User: The target is a HECT domain-containing protein from Dreissena polymorpha.

Target sequence: MGKICQGIKVYPGLWTSVKESDINELYHSMRPTVPGVLSRIKYEFSDHSITLRCAEERIKEYLKIFIEDHIGDQGLPKLLQYWTASNILVVPTLHVSFTSQEGAERCPFVNSCIAQLNLSRMFVSCEEFVHEFKCYLNSREAQAFDSI

Starting minibinder: PSRAERARRRKYARLFRQFLQIFETLAGIVEARGRLTRDDDANLSLAVDFMWYLTWQLGGPAHARILARARRRLARIRRRYGGQ

A model of the two together, with the target as the first chain:
């Protein structure tokens, strides 16, 4: 509703063709929830390598813990803004792919046009994964504010 | 499909057209003015987000083509006038 309120302020007639009740219903339907996000994730597993697949299953579990226990419903808008370029749930599928980036290069990256999040397999600790992902999301939010 | 589902789809098709009109109106204003404000970008993005969700709900290639055209137009606006 904040974006619409800003638009109403600048262009008083712009949104008048749409009933507020319809907008509220759509926002409710698009509201991100932890179950809603988790149920839409499609993992691109390495089915031909047991070693890679085992690592990828660990990262899948770390991401689930991150979303459930460290992000929650309140943090999903920020995560989705990064993953999809929209802070509401507008896609049927969220894609996760995996890389072998290590050390300083193991930061996540996205192709938001196709809602794809790329995660390194090279974490062996959930605590490291969660900490680094949080730090990354926080630094990108600061940069986004500077670049508007 | 149920009577309720047909009614919901008709409502969603109407809403899609309404958000498209909002998008086209604001995009035209921005292009004529030659400047993209924060508020303009937020409103264009929101209209596109609603259209994107409704395209997902409605299906069909017609809505997808219209959404794709709107997304390309917004990308052009951001390239030409973003950062002003």
């Amino acid at each position: 509703m904040g974006k619409i309120c800003q638009g109403i302020k600048v262009y008083p007639g712009l949104w008048t063709s749409v009933k507020e009740s319809d907008i509220n219903e759509l926002y409710h339907s698009m509201r991100p929830t932890v179950p809603g996000v988790l149920s839409r994730i499609k993992y691109e597993f390495s089915d031909h390598s047991i070693t890679l697949r085992c690592a990828e299953e660990r990262i899948k579990e770390y991401l689930k813990i991150f979303i459930e226990d460290h992000i929650g419903d309140q943090g999903l808008p920020k995560l989705l803004q990064y993953w999809t370029a929209s802070n509401i749930l507008v896609v049927p599928t969220l894609h996760v792919s995996f890389t072998s980036q290590e050390g300083a290069e193991r930061c996540p990256f996205v192709n938001s046009c196709i809602a794809q999040l790329n995660l390194s397999r090279m974490f062996v600790s959930c605590e490291e994964f969660v900490h680094e992902f949080k730090c990354y999301l926080n630094s990108r939010e600061a940069q986004a504010f500077d670049s508007i | 499909p149920s009577r309720a589902e047909r009614a919901r789809r008709r409502k969603y098709a109407r809403l899609f057209r309404q958000f498209l009109q909002i998008f086209e109106t604001l995009a035209g204003i921005v292009e004529a003015r030659g400047r993209l404000t924060r508020d303009d970008d937020a409103n264009l993005s929101l209209a596109v987000d609603f259209m994107w969700y409704l395209t997902w709900q409605l299906g069909g290639p017609a809505h997808a083509r219209i959404l794709a055209r709107a997304r390309r137009r917004l990308a052009r606006i951001r390239r030409r006038y973003g950062g002003q």

All structures and outcomes here are computed predictions, unconfirmed by experiment.

Suppose the binder carries L15A/D49G/F50W. Does it become a poorer binder?

Model: Yes, it is predicted to be far poorer, so the starting design remains the template, the best so far. Originally, L15 in helix 1 rests on target D22, while in helix 2, D49 hydrogen-bonds to target S86 and F50 nestles among target W15, L26, Y27 and M30. The candidate has no reliable placement; crowding by tryptophan or a helix loosened by glycine could be responsible.

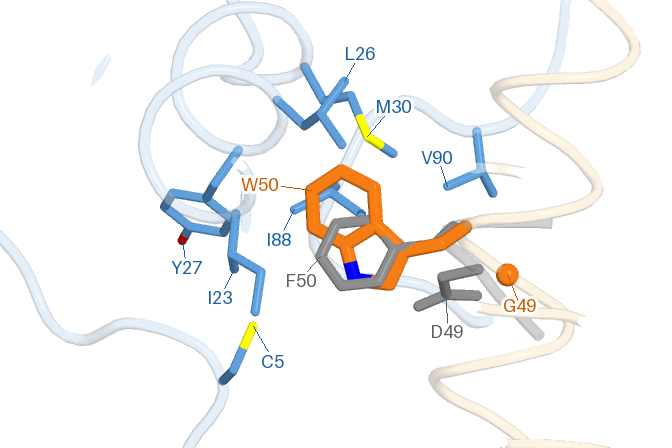
F50W and D49G near target L26, M30 and I88, with old side chains gray, new ones orange and target residues blue. Dashes in these pictures mark polar contacts in a single prediction; the text goes by what most predictions agree on, which may be fewer bonds.

User: I'm deciding whether to order L15M/W56D. Does it bind better or worse than the template?

Model: Worse; predicted binding drops. M15 additionally reaches target L26, but in helix 2, D56 offers only a salt bridge to target R40, where W56 covers R40, V90, V91 and P92. Charge pairing probably cannot replace that broad cover.

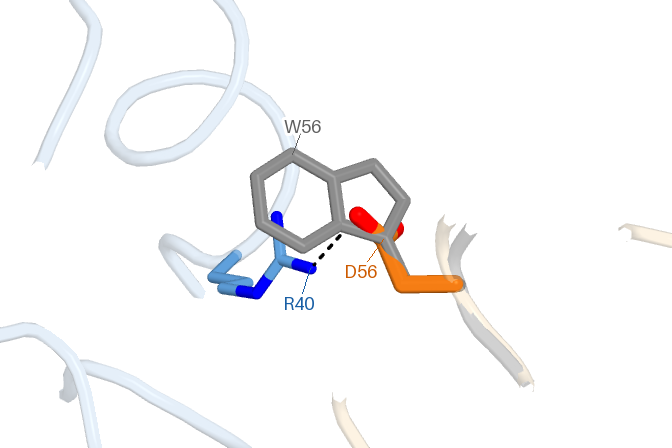
W56D beside target R40, with the old binder overlaid on the new pose.

User: How would you characterise the impact of F19Y/I22V/L46Q on the bound state?

Model: The modelled bound state is greatly destabilised. Template residues F19 and I22 in helix 1 and L46 in helix 2 all touch target W15. Smaller or more polar groups may spoil this hydrophobic cluster, though no dependable structure emerges.

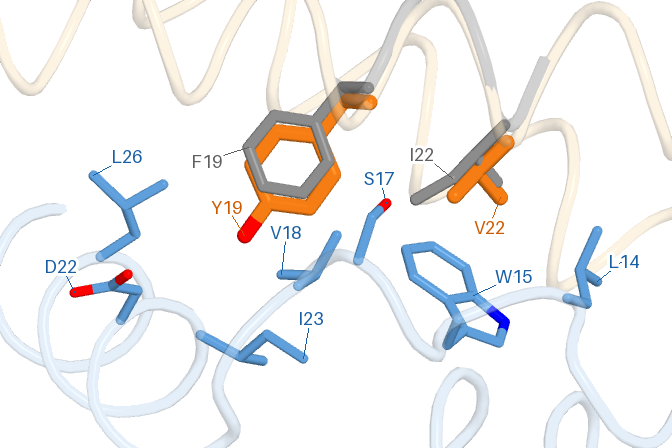
F19Y and I22V near target L14, W15 and V18.

User: Would you expect D40E/D49S/G60S to help the binder engage?

Model: No, predicted engagement seems unaffected, and the template stays. In helix 2, E40 keeps the hydrogen bond to target Y11, and S49 still meets target S86 and I88, suggesting that charge is dispensable there. Binder loop position 60 makes no lasting contact either way.

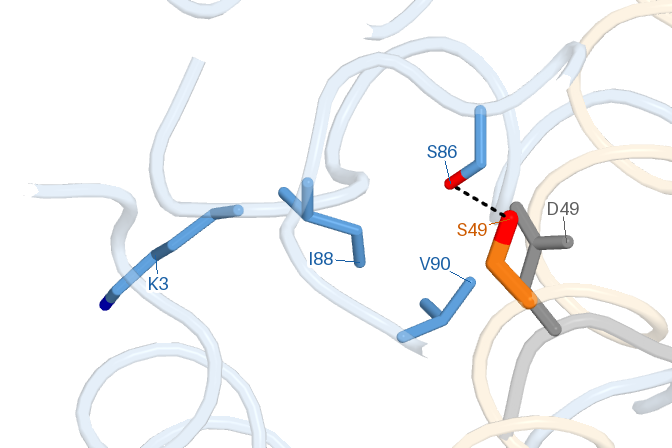
D49S near target S86 and I88.

User: Is L46R/A47D likely to strengthen binding?

Model: No, the prediction is neutral, so it is not kept. R46 leaves target Y27 but retains I4 and W15, probably through its long hydrocarbon stem, and hydrogen-bonds to the target K3 backbone. Binder position 47 only grazes target W15, while binder N43 and F50 lose hold of that ring. Gains and losses may cancel.

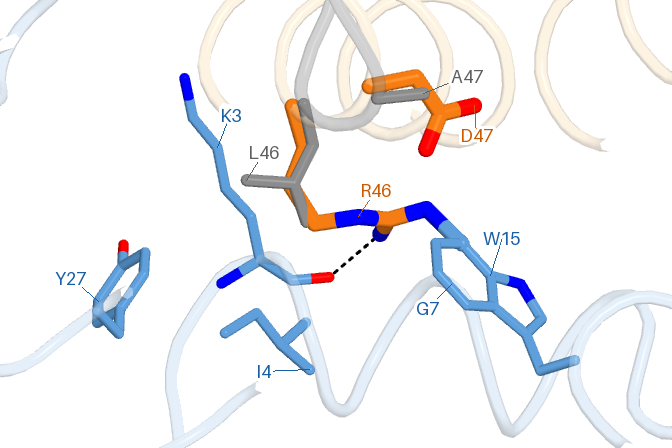
L46R and A47D near target K3, I4 and W15.

User: Suppose I22V/I29V/R71E is present. Is the binder poorer?

Model: Yes, by prediction. In helix 1, V22 still meets target L14 and W15, but V29 scarcely reaches target Y11, which I29 lies against. In helix 3, E71 loses arginine's faint contact with target C113. Shorter side chains plausibly loosen the fit.

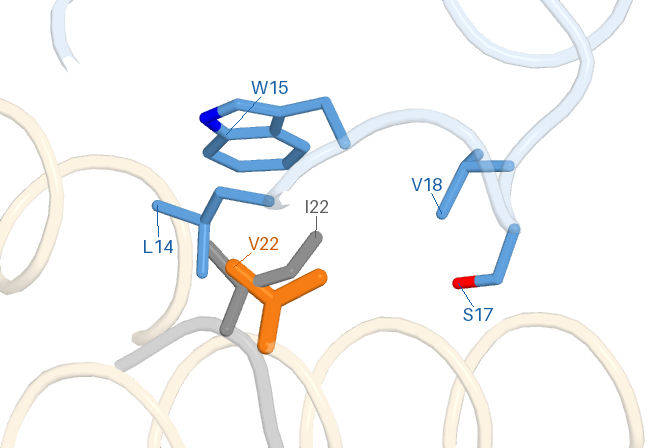
I22V near target L14 and W15.

User: If I order Q18L/R38W/Y53I, should it bind better or worse?

Model: Much worse, in the prediction. The template's Q18, in helix 1, hydrogen-bonds to the target S17 backbone, which a leucine side chain cannot do. In helix 2, Y53 spans target L26, S29 and M30, while R38 merely brushes target F145. The candidate's placement is too uncertain to reveal new contacts.

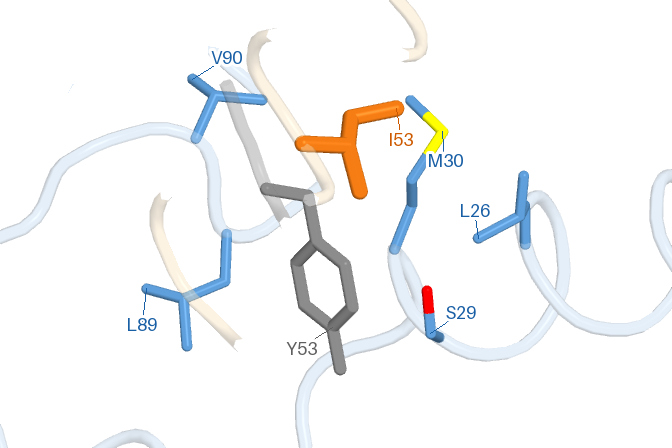
Y53I near target L26, S29 and M30.

User: How does R33K/N43A/D49K affect the bound state?

Model: The computed bound state is stabilised, and this candidate becomes the template. K33 in helix 1 gives up a hydrogen bond to target Y11, and A43 in helix 2 trades one to target W15 for packing against G7. K49 shifts its hydrogen bond from target S86 to N87 and lies along S86, I88 and V90. Binder D39 gains a hydrogen bond to target Q6. Small alanine may let the helices sit closer, but no swap is isolated.

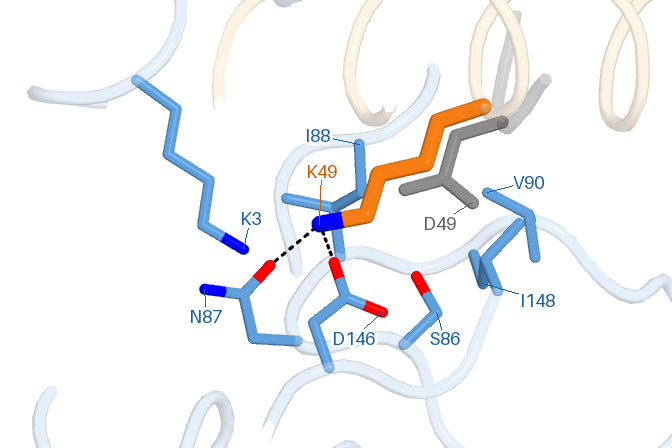
D49K near target S86, N87, I88 and V90.

User: Would you expect R14Q/L26E/Q84M to help engagement?

Model: No, it is expected to hinder it. In helix 1, Q14 loses arginine's salt bridge to target D22. Binder E26 stays against target Y11 and L14 and adds a hydrogen bond to W15, but burying a charge there is probably costly. Binder loop position 84 has no stable contact.

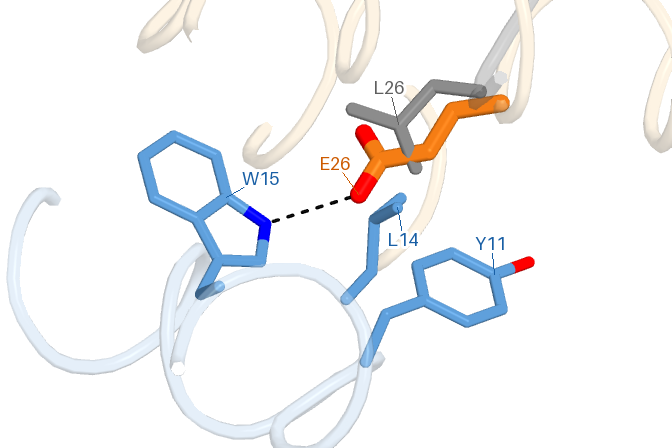
Binder swap L26E near target Y11, L14 and W15.

User: Is F19L/L46K/F50M likely to strengthen binding?

Model: No, predicted binding weakens. All three template residues press against target W15. Afterwards, binder L19 only skims it, K46 just reaches target I4, and M50 settles among target I4, I23, L26 and M30. Uncovering the tryptophan is a likely cost.

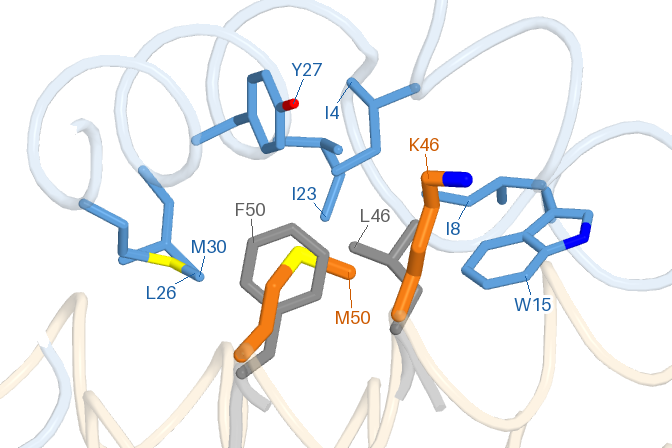
F50M and L46K near target I4, W15 and M30.

User: Suppose the binder has K33R/W52R. Does it become poorer?

Model: Yes, it is modelled as poorer. R33 regains the hydrogen bond to target Y11, but in helix 2, R52 touches only target V90, whereas W52 also covers V91 and I148. The lost packing may outweigh the restored bond.

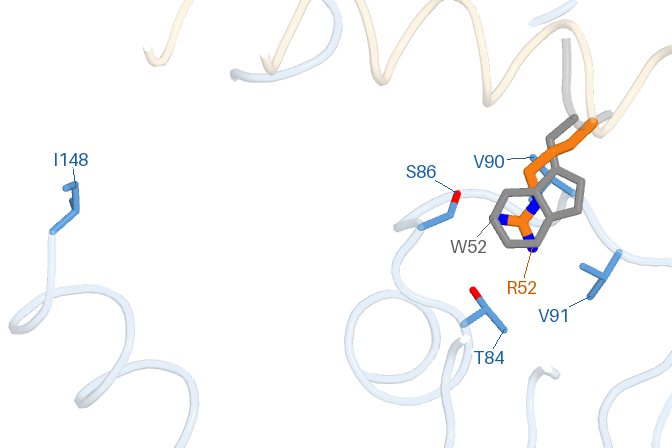
W52R near target V90, V91 and I148.

User: I'm considering ordering Y53W/L54M/Q84M. Better or worse than the template?

Model: Worse; computed binding drops. In helix 2, W53 adds target V90 to tyrosine's partners and M54 sits more firmly on target L26, while binder M84 stays unengaged. Elsewhere, binder R14 loses target D22 and binder W52 loses target V91. These mixed changes do not clearly explain the decline.

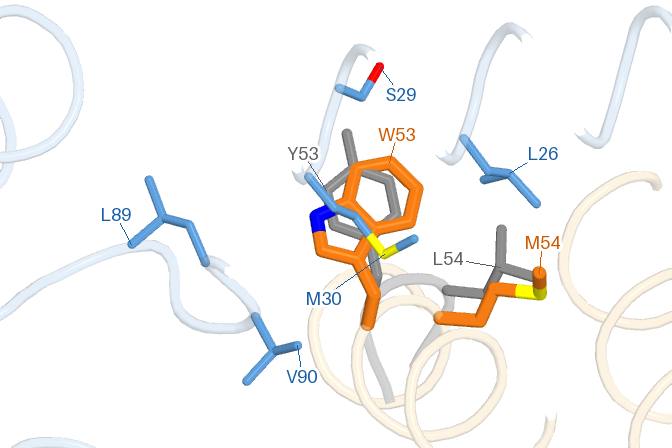
Y53W and L54M near target L26, M30 and V90.

User: What is the impact of Q18M/Y53Q on the bound state?

Model: It is predicted to be severely destabilised. Methionine cannot reproduce Q18's hydrogen bond to target S17, and glutamine lacks Y53's aromatic face for target L26 and M30. No trustworthy pose remains, and either swap could be to blame.

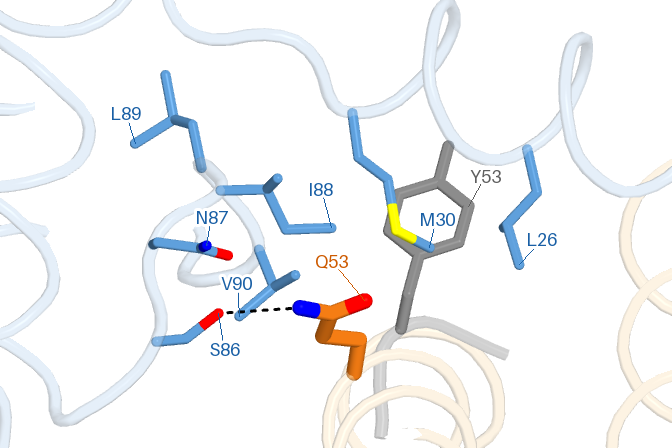
Y53Q near target L26, M30 and V90.

User: Would you expect L15V/A47D/V48L to help engagement?

Model: No, modelled engagement suffers. V15 largely withdraws from target D22, and in helix 2, L48 loses valine's contact with target I148. D47, like alanine, hardly touches target W15, but neighbouring binder L46 slips off it. These losses may add up.

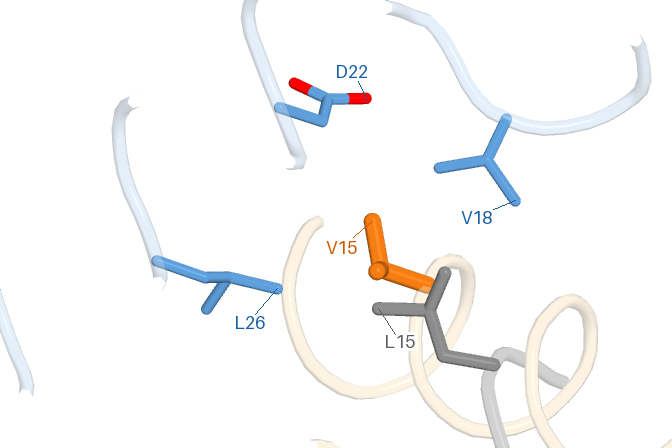
L15V near target V18, D22 and L26.

User: Is Y12K/F19D/V48A likely to strengthen binding?

Model: No, it is predicted to weaken it greatly. In the template, Y12 of helix 1 meets target L26, F19 sits among target W15, V18 and L26, and V48 meets target I148. Aspartate in that oily pocket is a plausible culprit, but the candidate cannot be placed reliably.

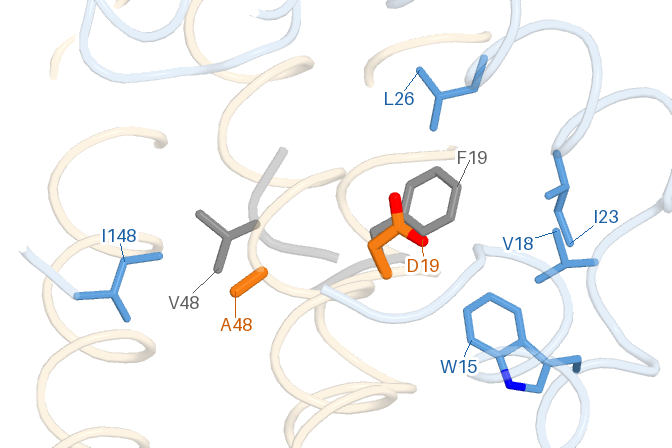
F19D and V48A near target W15, L26 and I148.

User: Suppose K49D/W52R is present. Does the binder become poorer?

Model: No, it is predicted to be better, and becomes the template. D49 leaves target N87 and V90, hydrogen-bonds to S86 again and forms a salt bridge with K3. R52 gives up target V91 and I148 but keeps V90 and hydrogen-bonds to the T84 backbone. Binder W56 gains packing against target R40, V90 and V91, although binder R14 loses its salt bridge. W52R also appears in the poorer K33R/W52R candidate, so arginine may prefer aspartate to lysine one helical turn away.

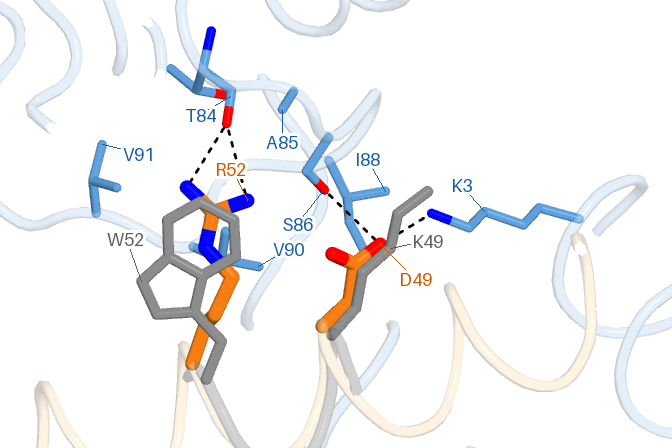
K49D and W52R near target K3, T84, S86 and V90.

User: Which design is best overall, and what does this target want?

Model: The current template, carrying R33K/N43A/W52R, is predicted to bind far better than the start, with a confidently modelled interface.

Final sequence: PSRAERARRRKYARLFRQFLQIFETLAGIVEAKGRLTRDDDAALSLAVDFMRYLTWQLGGPAHARILARARRRLARIRRRYGGQ

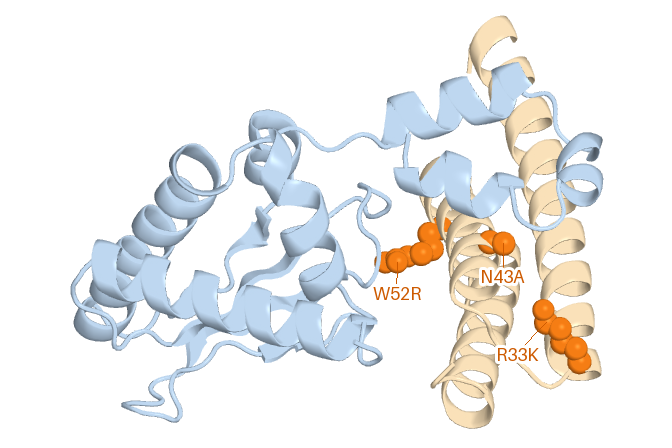
The final complex, with the target pale blue, the binder pale orange and side chains differing from the start as orange spheres.

Because swaps come in groups, individual preferences are inferences. The predictions favor a hydrophobic core: binder F19, I22, L46 and F50 around target W15, binder L26 and I29 against target Y11, Y53 over target L26 and M30, and W56 across target V90 to P92. Around it, they favor binder Q18 hydrogen-bonding to the target backbone, a small A43 facing target G7, and acidic D49 together with basic R52.

Binder position 49 accepts several polar side chains, and arginine is tolerated at 46 alongside A47D. The predictions disfavor shortening the hydrophobic contacts, placing acids at binder positions 19, 26 or 56, and replacing the aromatics at 19, 50 or 53, even with larger ones.